# Tuning a minibinder against an acyl carrier protein

The target is an acyl carrier protein from Bacillaceae, or possibly one domain of it: MKEGLMQKIANYLEDWCGDSAERIMTEVNAFGDTEVDSIFFLEIIGPLEDELGVTVKVKDIHSNVKSSFKEFCELMDKLLKEKGDDLN

The starting design is a 93-residue minibinder: SRKMLEETIWDLGGALIKAAEKQGYSEEAIDRILRNYFATAGDYMPELEQVPDGEFEKAIVDALKEAAAKETDPVRKADLELAIKILEPYIAQ

The site on the target combines a hydrophobic patch (I39, L42, V58) with S38, H62, the acidic D37, E43 and E49, and the basic K57 and K59. The binder meets it with helices 1 and 2.

All structures and outcomes here are computed predictions, untested by experiment. Each step mutates the parent, meaning the best design so far.

## 1. W10I and G14R

This variant is predicted to be a severely compromised binder. In the parent, W10 on helix 1 lies against the target's S38, L42, I61, H62 and K66, while G14 makes a backbone hydrogen bond to H62. The variant has no reliable pose, perhaps because isoleucine covers less surface and arginine crowds H62.

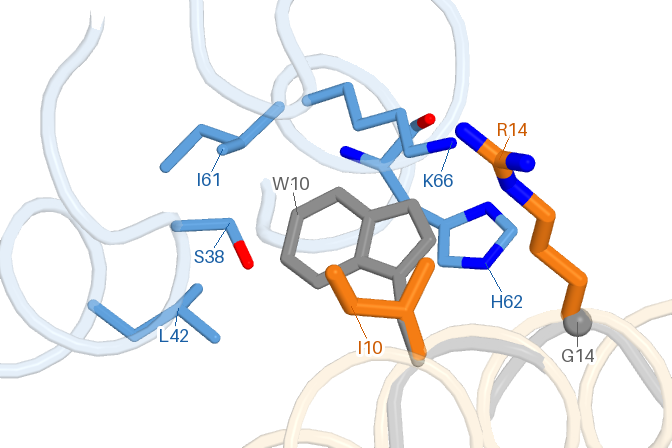
W10I and G14R overlaid on the parent's pose, with old side chains gray, new ones orange, and target residues S38, L42, I61, H62 and K66 blue. Dashes in these pictures mark polar contacts in a single prediction; the discussion ignores those that don't recur across predictions.

## 2. I17H and E27Y

Modelled binding drops sharply. The parent's I17 rests on target K59 and H62, and E27 on helix 2 pairs with target K57. The mutations make one contact more polar and remove the other's charge, and no convincing complex emerges.

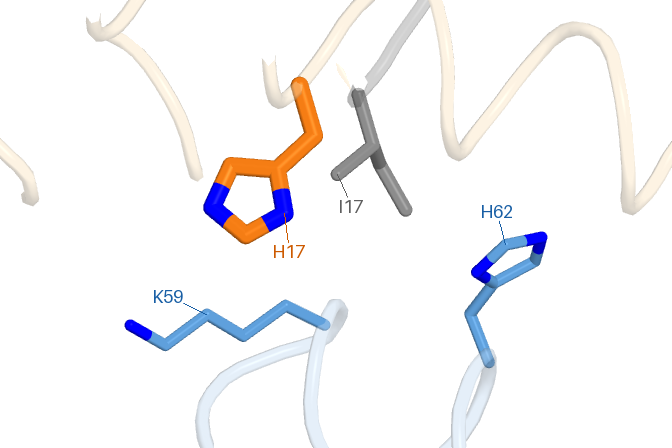
I17H beside target K59 and H62.

## 3. D31M and F38L

The prediction is a large setback. On helix 2, D31 hydrogen-bonds to the backbone of target V58, and F38 covers target I39, L42 and V58. Methionine is a poor hydrogen-bond acceptor and leucine offers less surface; either could explain why the binder's placement becomes uncertain.

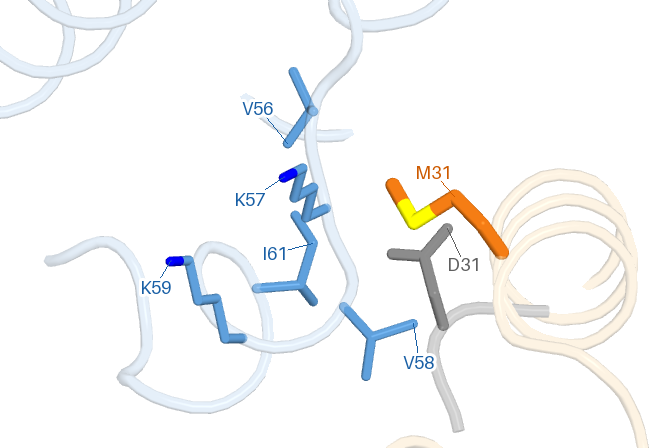
D31M with target V56 to K59 and I61.

## 4. D31H and R35N

The variant comes out as a much weaker predicted binder, with no dependable pose. The parent's R35 forms a salt bridge with target E49, hydrogen-bonds to the V56 backbone and leans on V58. Short, neutral asparagine probably cannot do all this, though losing the D31 carboxylate may matter too.

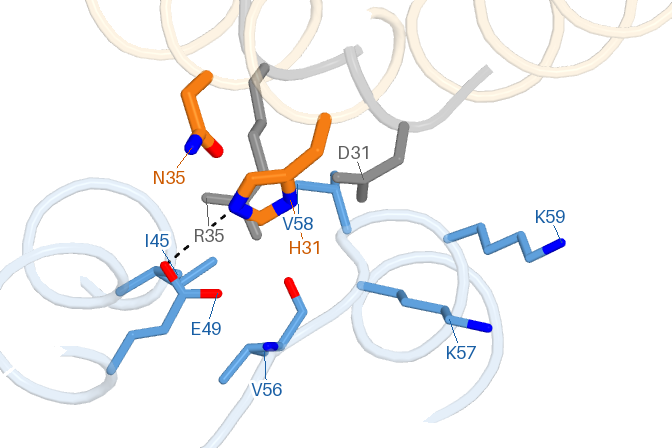
D31H and R35N with target I45, E49 and V56 to K59.

## 5. W10S and L34N

Computed binding falls steeply. Serine replaces the broad W10 ring, and asparagine replaces a helix 2 leucine that touches target V58 and K59. The binder no longer docks convincingly, plausibly because both helices lose hydrophobic surface.

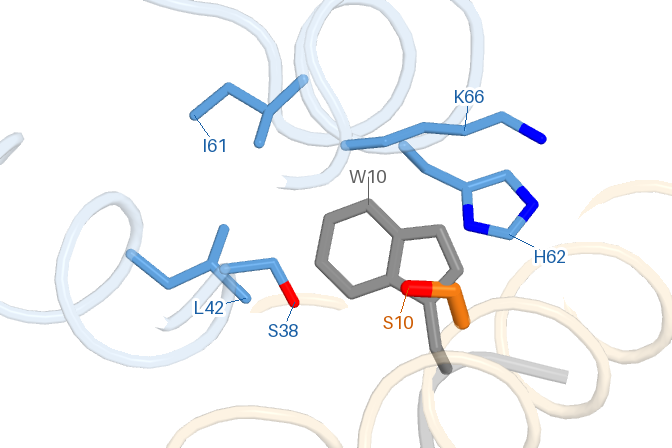
W10S with target S38, L42, I61, H62 and K66.

## 6. L34F and F38Y

This pair is a predicted setback, though a milder one. Both parent residues contact target V58. A bulkier ring at 34 or a hydroxyl at 38 may fit the hydrophobic patch poorly, but the pose is too uncertain to tell. The starting design remains the parent.

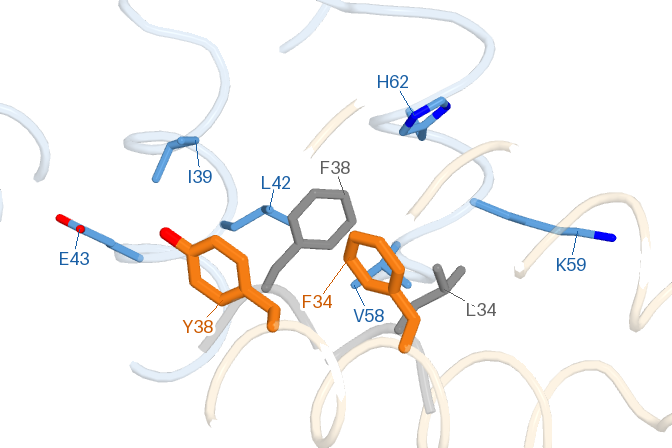
L34F and F38Y with target I39, L42, E43, V58, K59 and H62.

## 7. E6D and W10M

This variant is predicted to be a greatly improved binder. On helix 1, E6 only lay against the like-charged target D37. The shorter D6 stays near that charge but adds hydrogen bonds to S38 and the backbone of S38 and I39, as aspartate often does at the start of a helix. M10 keeps tryptophan's contacts with target S38, L42 and H62, giving up I61 and K66. Either mutation could drive the gain, and both pass into the new parent.

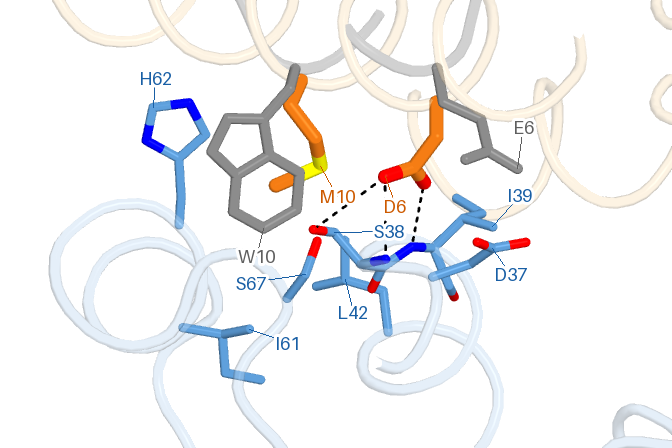
E6D and W10M with target D37, S38, I39, L42 and H62.

## 8. D6Q and G14A

Predicted binding drops substantially. Q6 still touches target D37 but loses aspartate's hydrogen bonds, while A14 keeps the backbone bond to target H62. Elsewhere, the binder's F38 gains contact with H62, and E27 loses its salt bridge, which in this parent is to K59. Relieving the like-charge pairing at position 6 is apparently not enough.

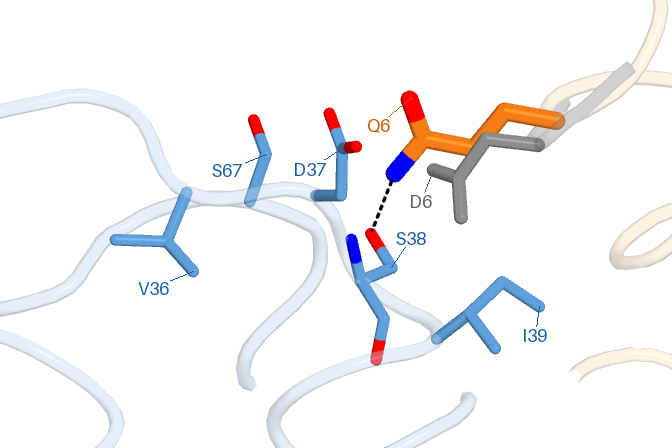
D6Q with target V36, D37, S38, I39 and S67.

## 9. D6I and R35Q

The computed result is a major setback, without a trustworthy pose. Isoleucine cannot reproduce the D6 hydrogen bonds around target S38, and glutamine lacks the charge that pairs R35 with target E49. Both helices probably lose a polar anchor.

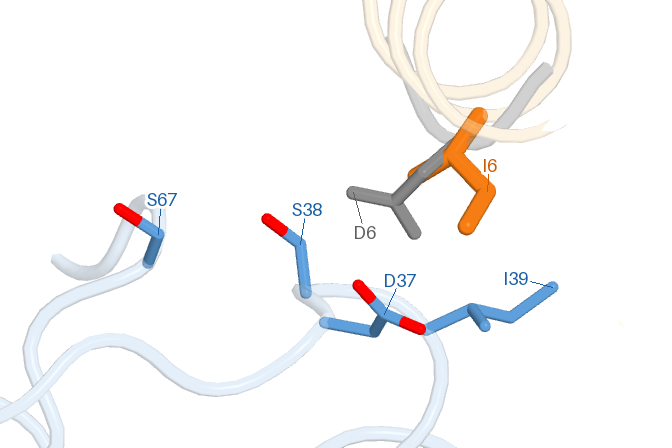
D6I with target D37, S38, I39 and S67.

## 10. D6F and L34I

The variant is modelled as a far poorer binder. F6 trades hydrogen bonds for packing against target D37, I39 and F40, while I34 still meets V58. The binder's I9 picks up target I39, but M10 leaves S38. The added hydrophobic contact does not seem to cover the losses.

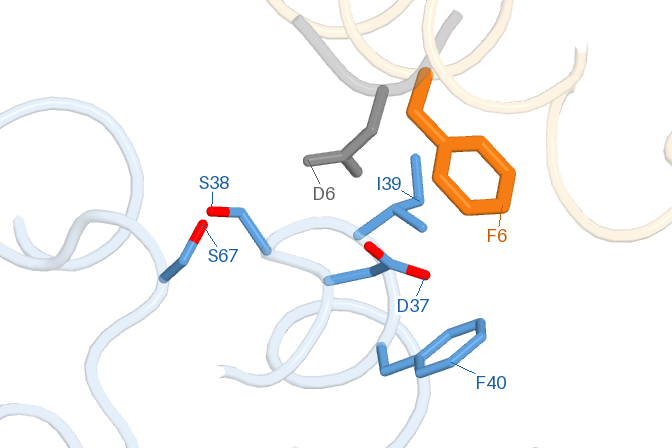
D6F with target D37, S38, I39 and F40.

## 11. G13I and A41M

Modelled binding rises. G13 on helix 1 only grazed target H62, whereas isoleucine packs against both V58 and H62, suggesting that it fills a gap. Position 41 on helix 2 has no lasting target contact before or after, though an indirect contribution is possible.

The binder's D6 and I9 now pack against target I39, and D31 against K57. D6 loses its hydrogen bonds to S38, so these appear dispensable here. Both mutations are carried forward.

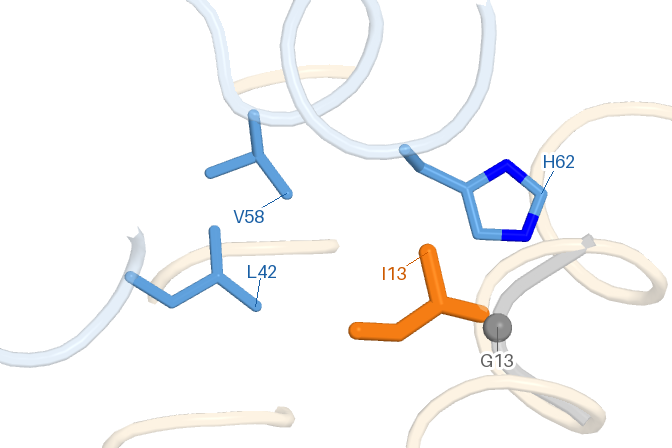
G13I with target L42, V58 and H62.

## 12. D6K and I13A

The prediction is a heavy setback. K6 gains a salt bridge with target D37, but A13 gives up V58 and hardly reaches H62, and packing along helix 2 shifts. Reopening the gap at 13 may outweigh the charge pairing, although the lysine could itself be unfavorable.

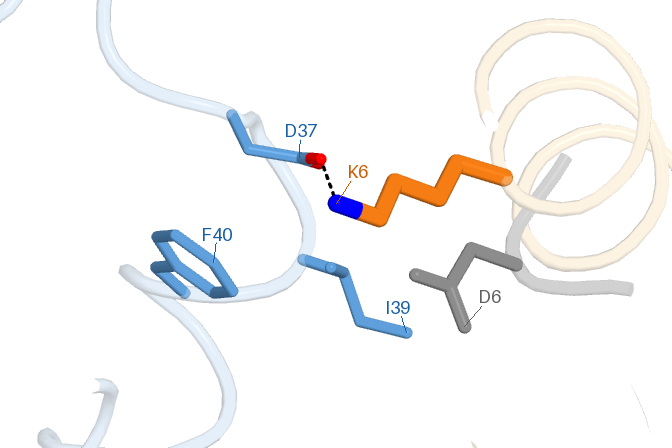
D6K with target D37, I39 and F40.

## 13. G14Q and E27N

This variant is a weaker predicted binder. Q14 packs against target H62 in place of glycine's backbone hydrogen bond, and N27 only brushes K59, where glutamate formed a salt bridge. Either lost polar interaction could account for the decline.

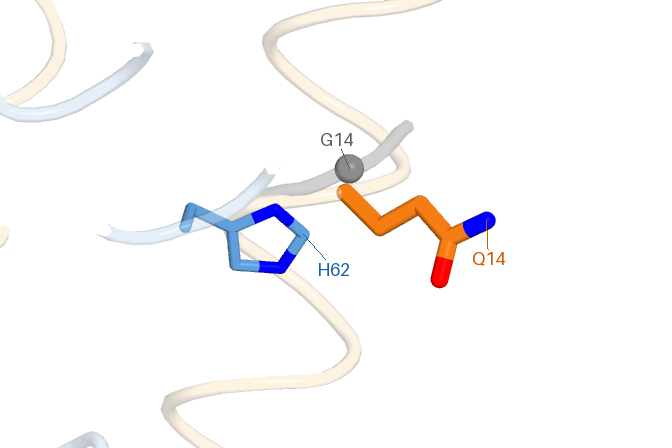
G14Q beside target H62.

## 14. R2Y and K18V

Computed binding improves. Both positions lie on helix 1: R2 had only a glancing contact with target E43, and Y2, K18 and V18 make no persistent contact with the target. The contacts do not explain the gain. This variant becomes the parent.

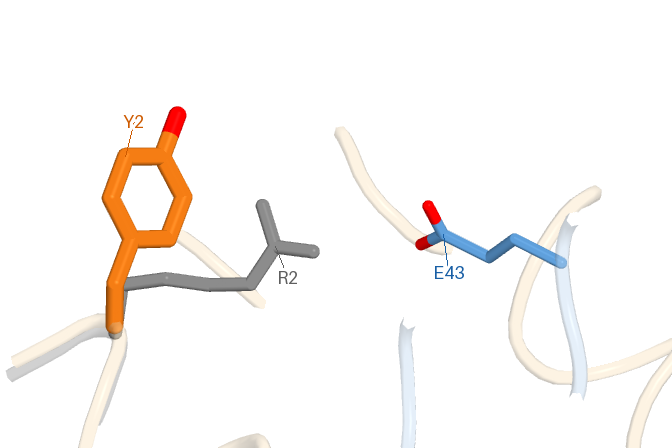
R2Y with target E43.

## 15. M10Q and R35P

The modelled outcome is a severe setback, with no settled pose. Glutamine puts a polar amide where M10 covers target S38, I39 and L42. Proline removes the arginine that engages target E49 and V56, and may also distort helix 2.

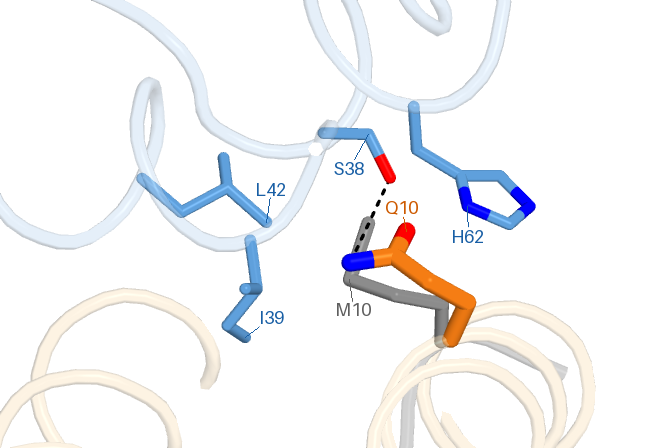
M10Q with target S38, I39, L42 and H62.

## 16. I9L and M10T

The variant is expected to bind much less well. L9 keeps the contact with target I39. T10 hydrogen-bonds to S38 and retains the backbone bond to H62, but loses methionine's packing. The binder's I13 also leaves target V58, while Y2 reaches F40. Lost hydrophobic coverage is a likely cause.

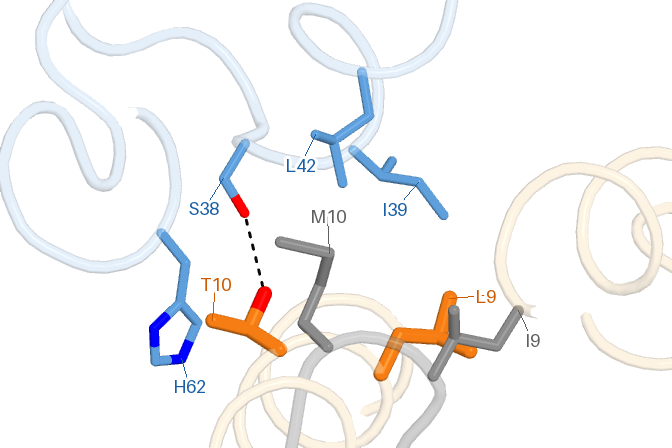
I9L and M10T with target S38, I39, L42 and H62.

## 17. D6V and E21W

Predicted binding falls sharply. V6 scarcely reaches target I39, where D6 packed, and W21 on helix 1 offers no stable contact in place of the salt bridge to target K59. The binder's I9 and M10 also lose packing around I39, suggesting that helix 1 sits less snugly.

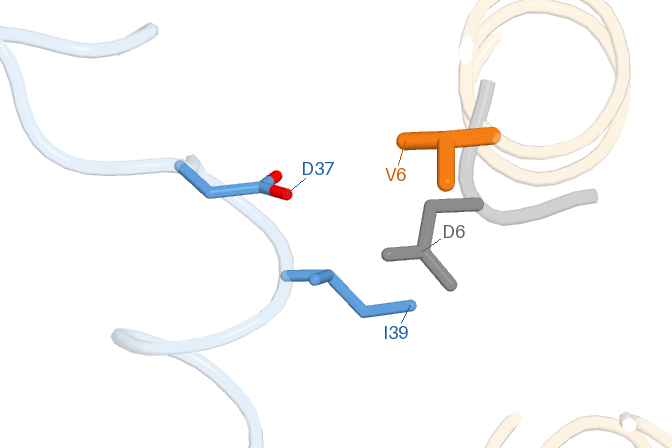
D6V with target D37 and I39.

## 18. I13Q and L34R

The prediction is another large setback. In the parent, I13 and L34 converge on target V58 from different helices. An amide and a positive charge probably suit that valine poorly, especially with K57 and K59 flanking it, and the binder cannot be placed with confidence.

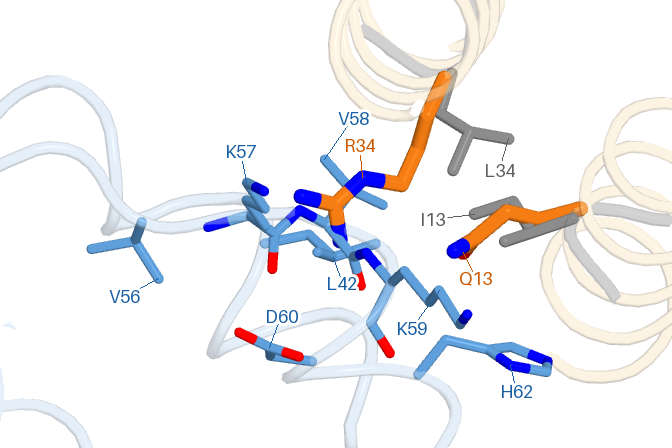
I13Q and L34R overlaid on the parent's pose, with target L42, V56 to D60 and H62.

## The resulting design

The best design comes from step 14 and is predicted to bind far better than the start. It carries R2Y, E6D, W10M, G13I, K18V and A41M: SYKMLDETIMDLIGALIVAAEKQGYSEEAIDRILRNYFATMGDYMPELEQVPDGEFEKAIVDALKEAAAKETDPVRKADLELAIKILEPYIAQ

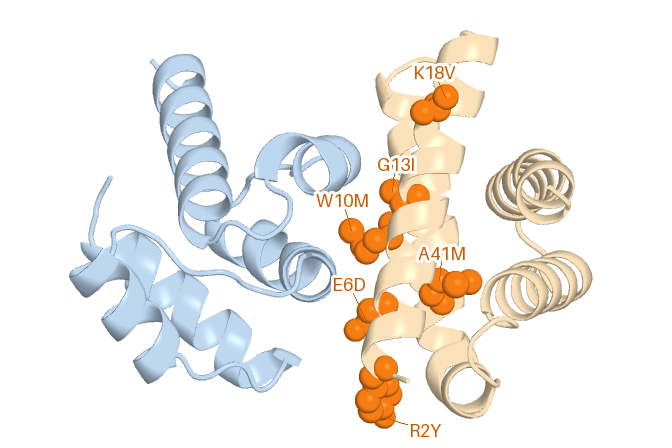
The final complex, with the target pale blue, the binder pale orange and side chains that differ from the start as orange spheres.

## What this target wants

The predictions favor a hydrophobic center shared between two helices. The binder's I9, M10 and F38 cover the target's I39/L42 patch, I13 and L34 meet V58, and I13 and I17 lie against H62. Glycine at 14 supplies a backbone hydrogen bond to that histidine.

Around this center, they favor specific polar partners: E21 for target K59, D31 for the V58 backbone, and R35 for E49 and the V56 backbone. The best designs also keep aspartate at 6 despite nearby target D37, so charge matching alone is an unreliable guide.

The changes to avoid, on these predictions, are polar residues at 10, 13 or 34, smaller side chains at 10 or 13, and removal of D6 or the charged anchors. Even conservative swaps at 34 and 38 appear only in losing variants. Because every step changes two residues, each single-position preference remains an inference.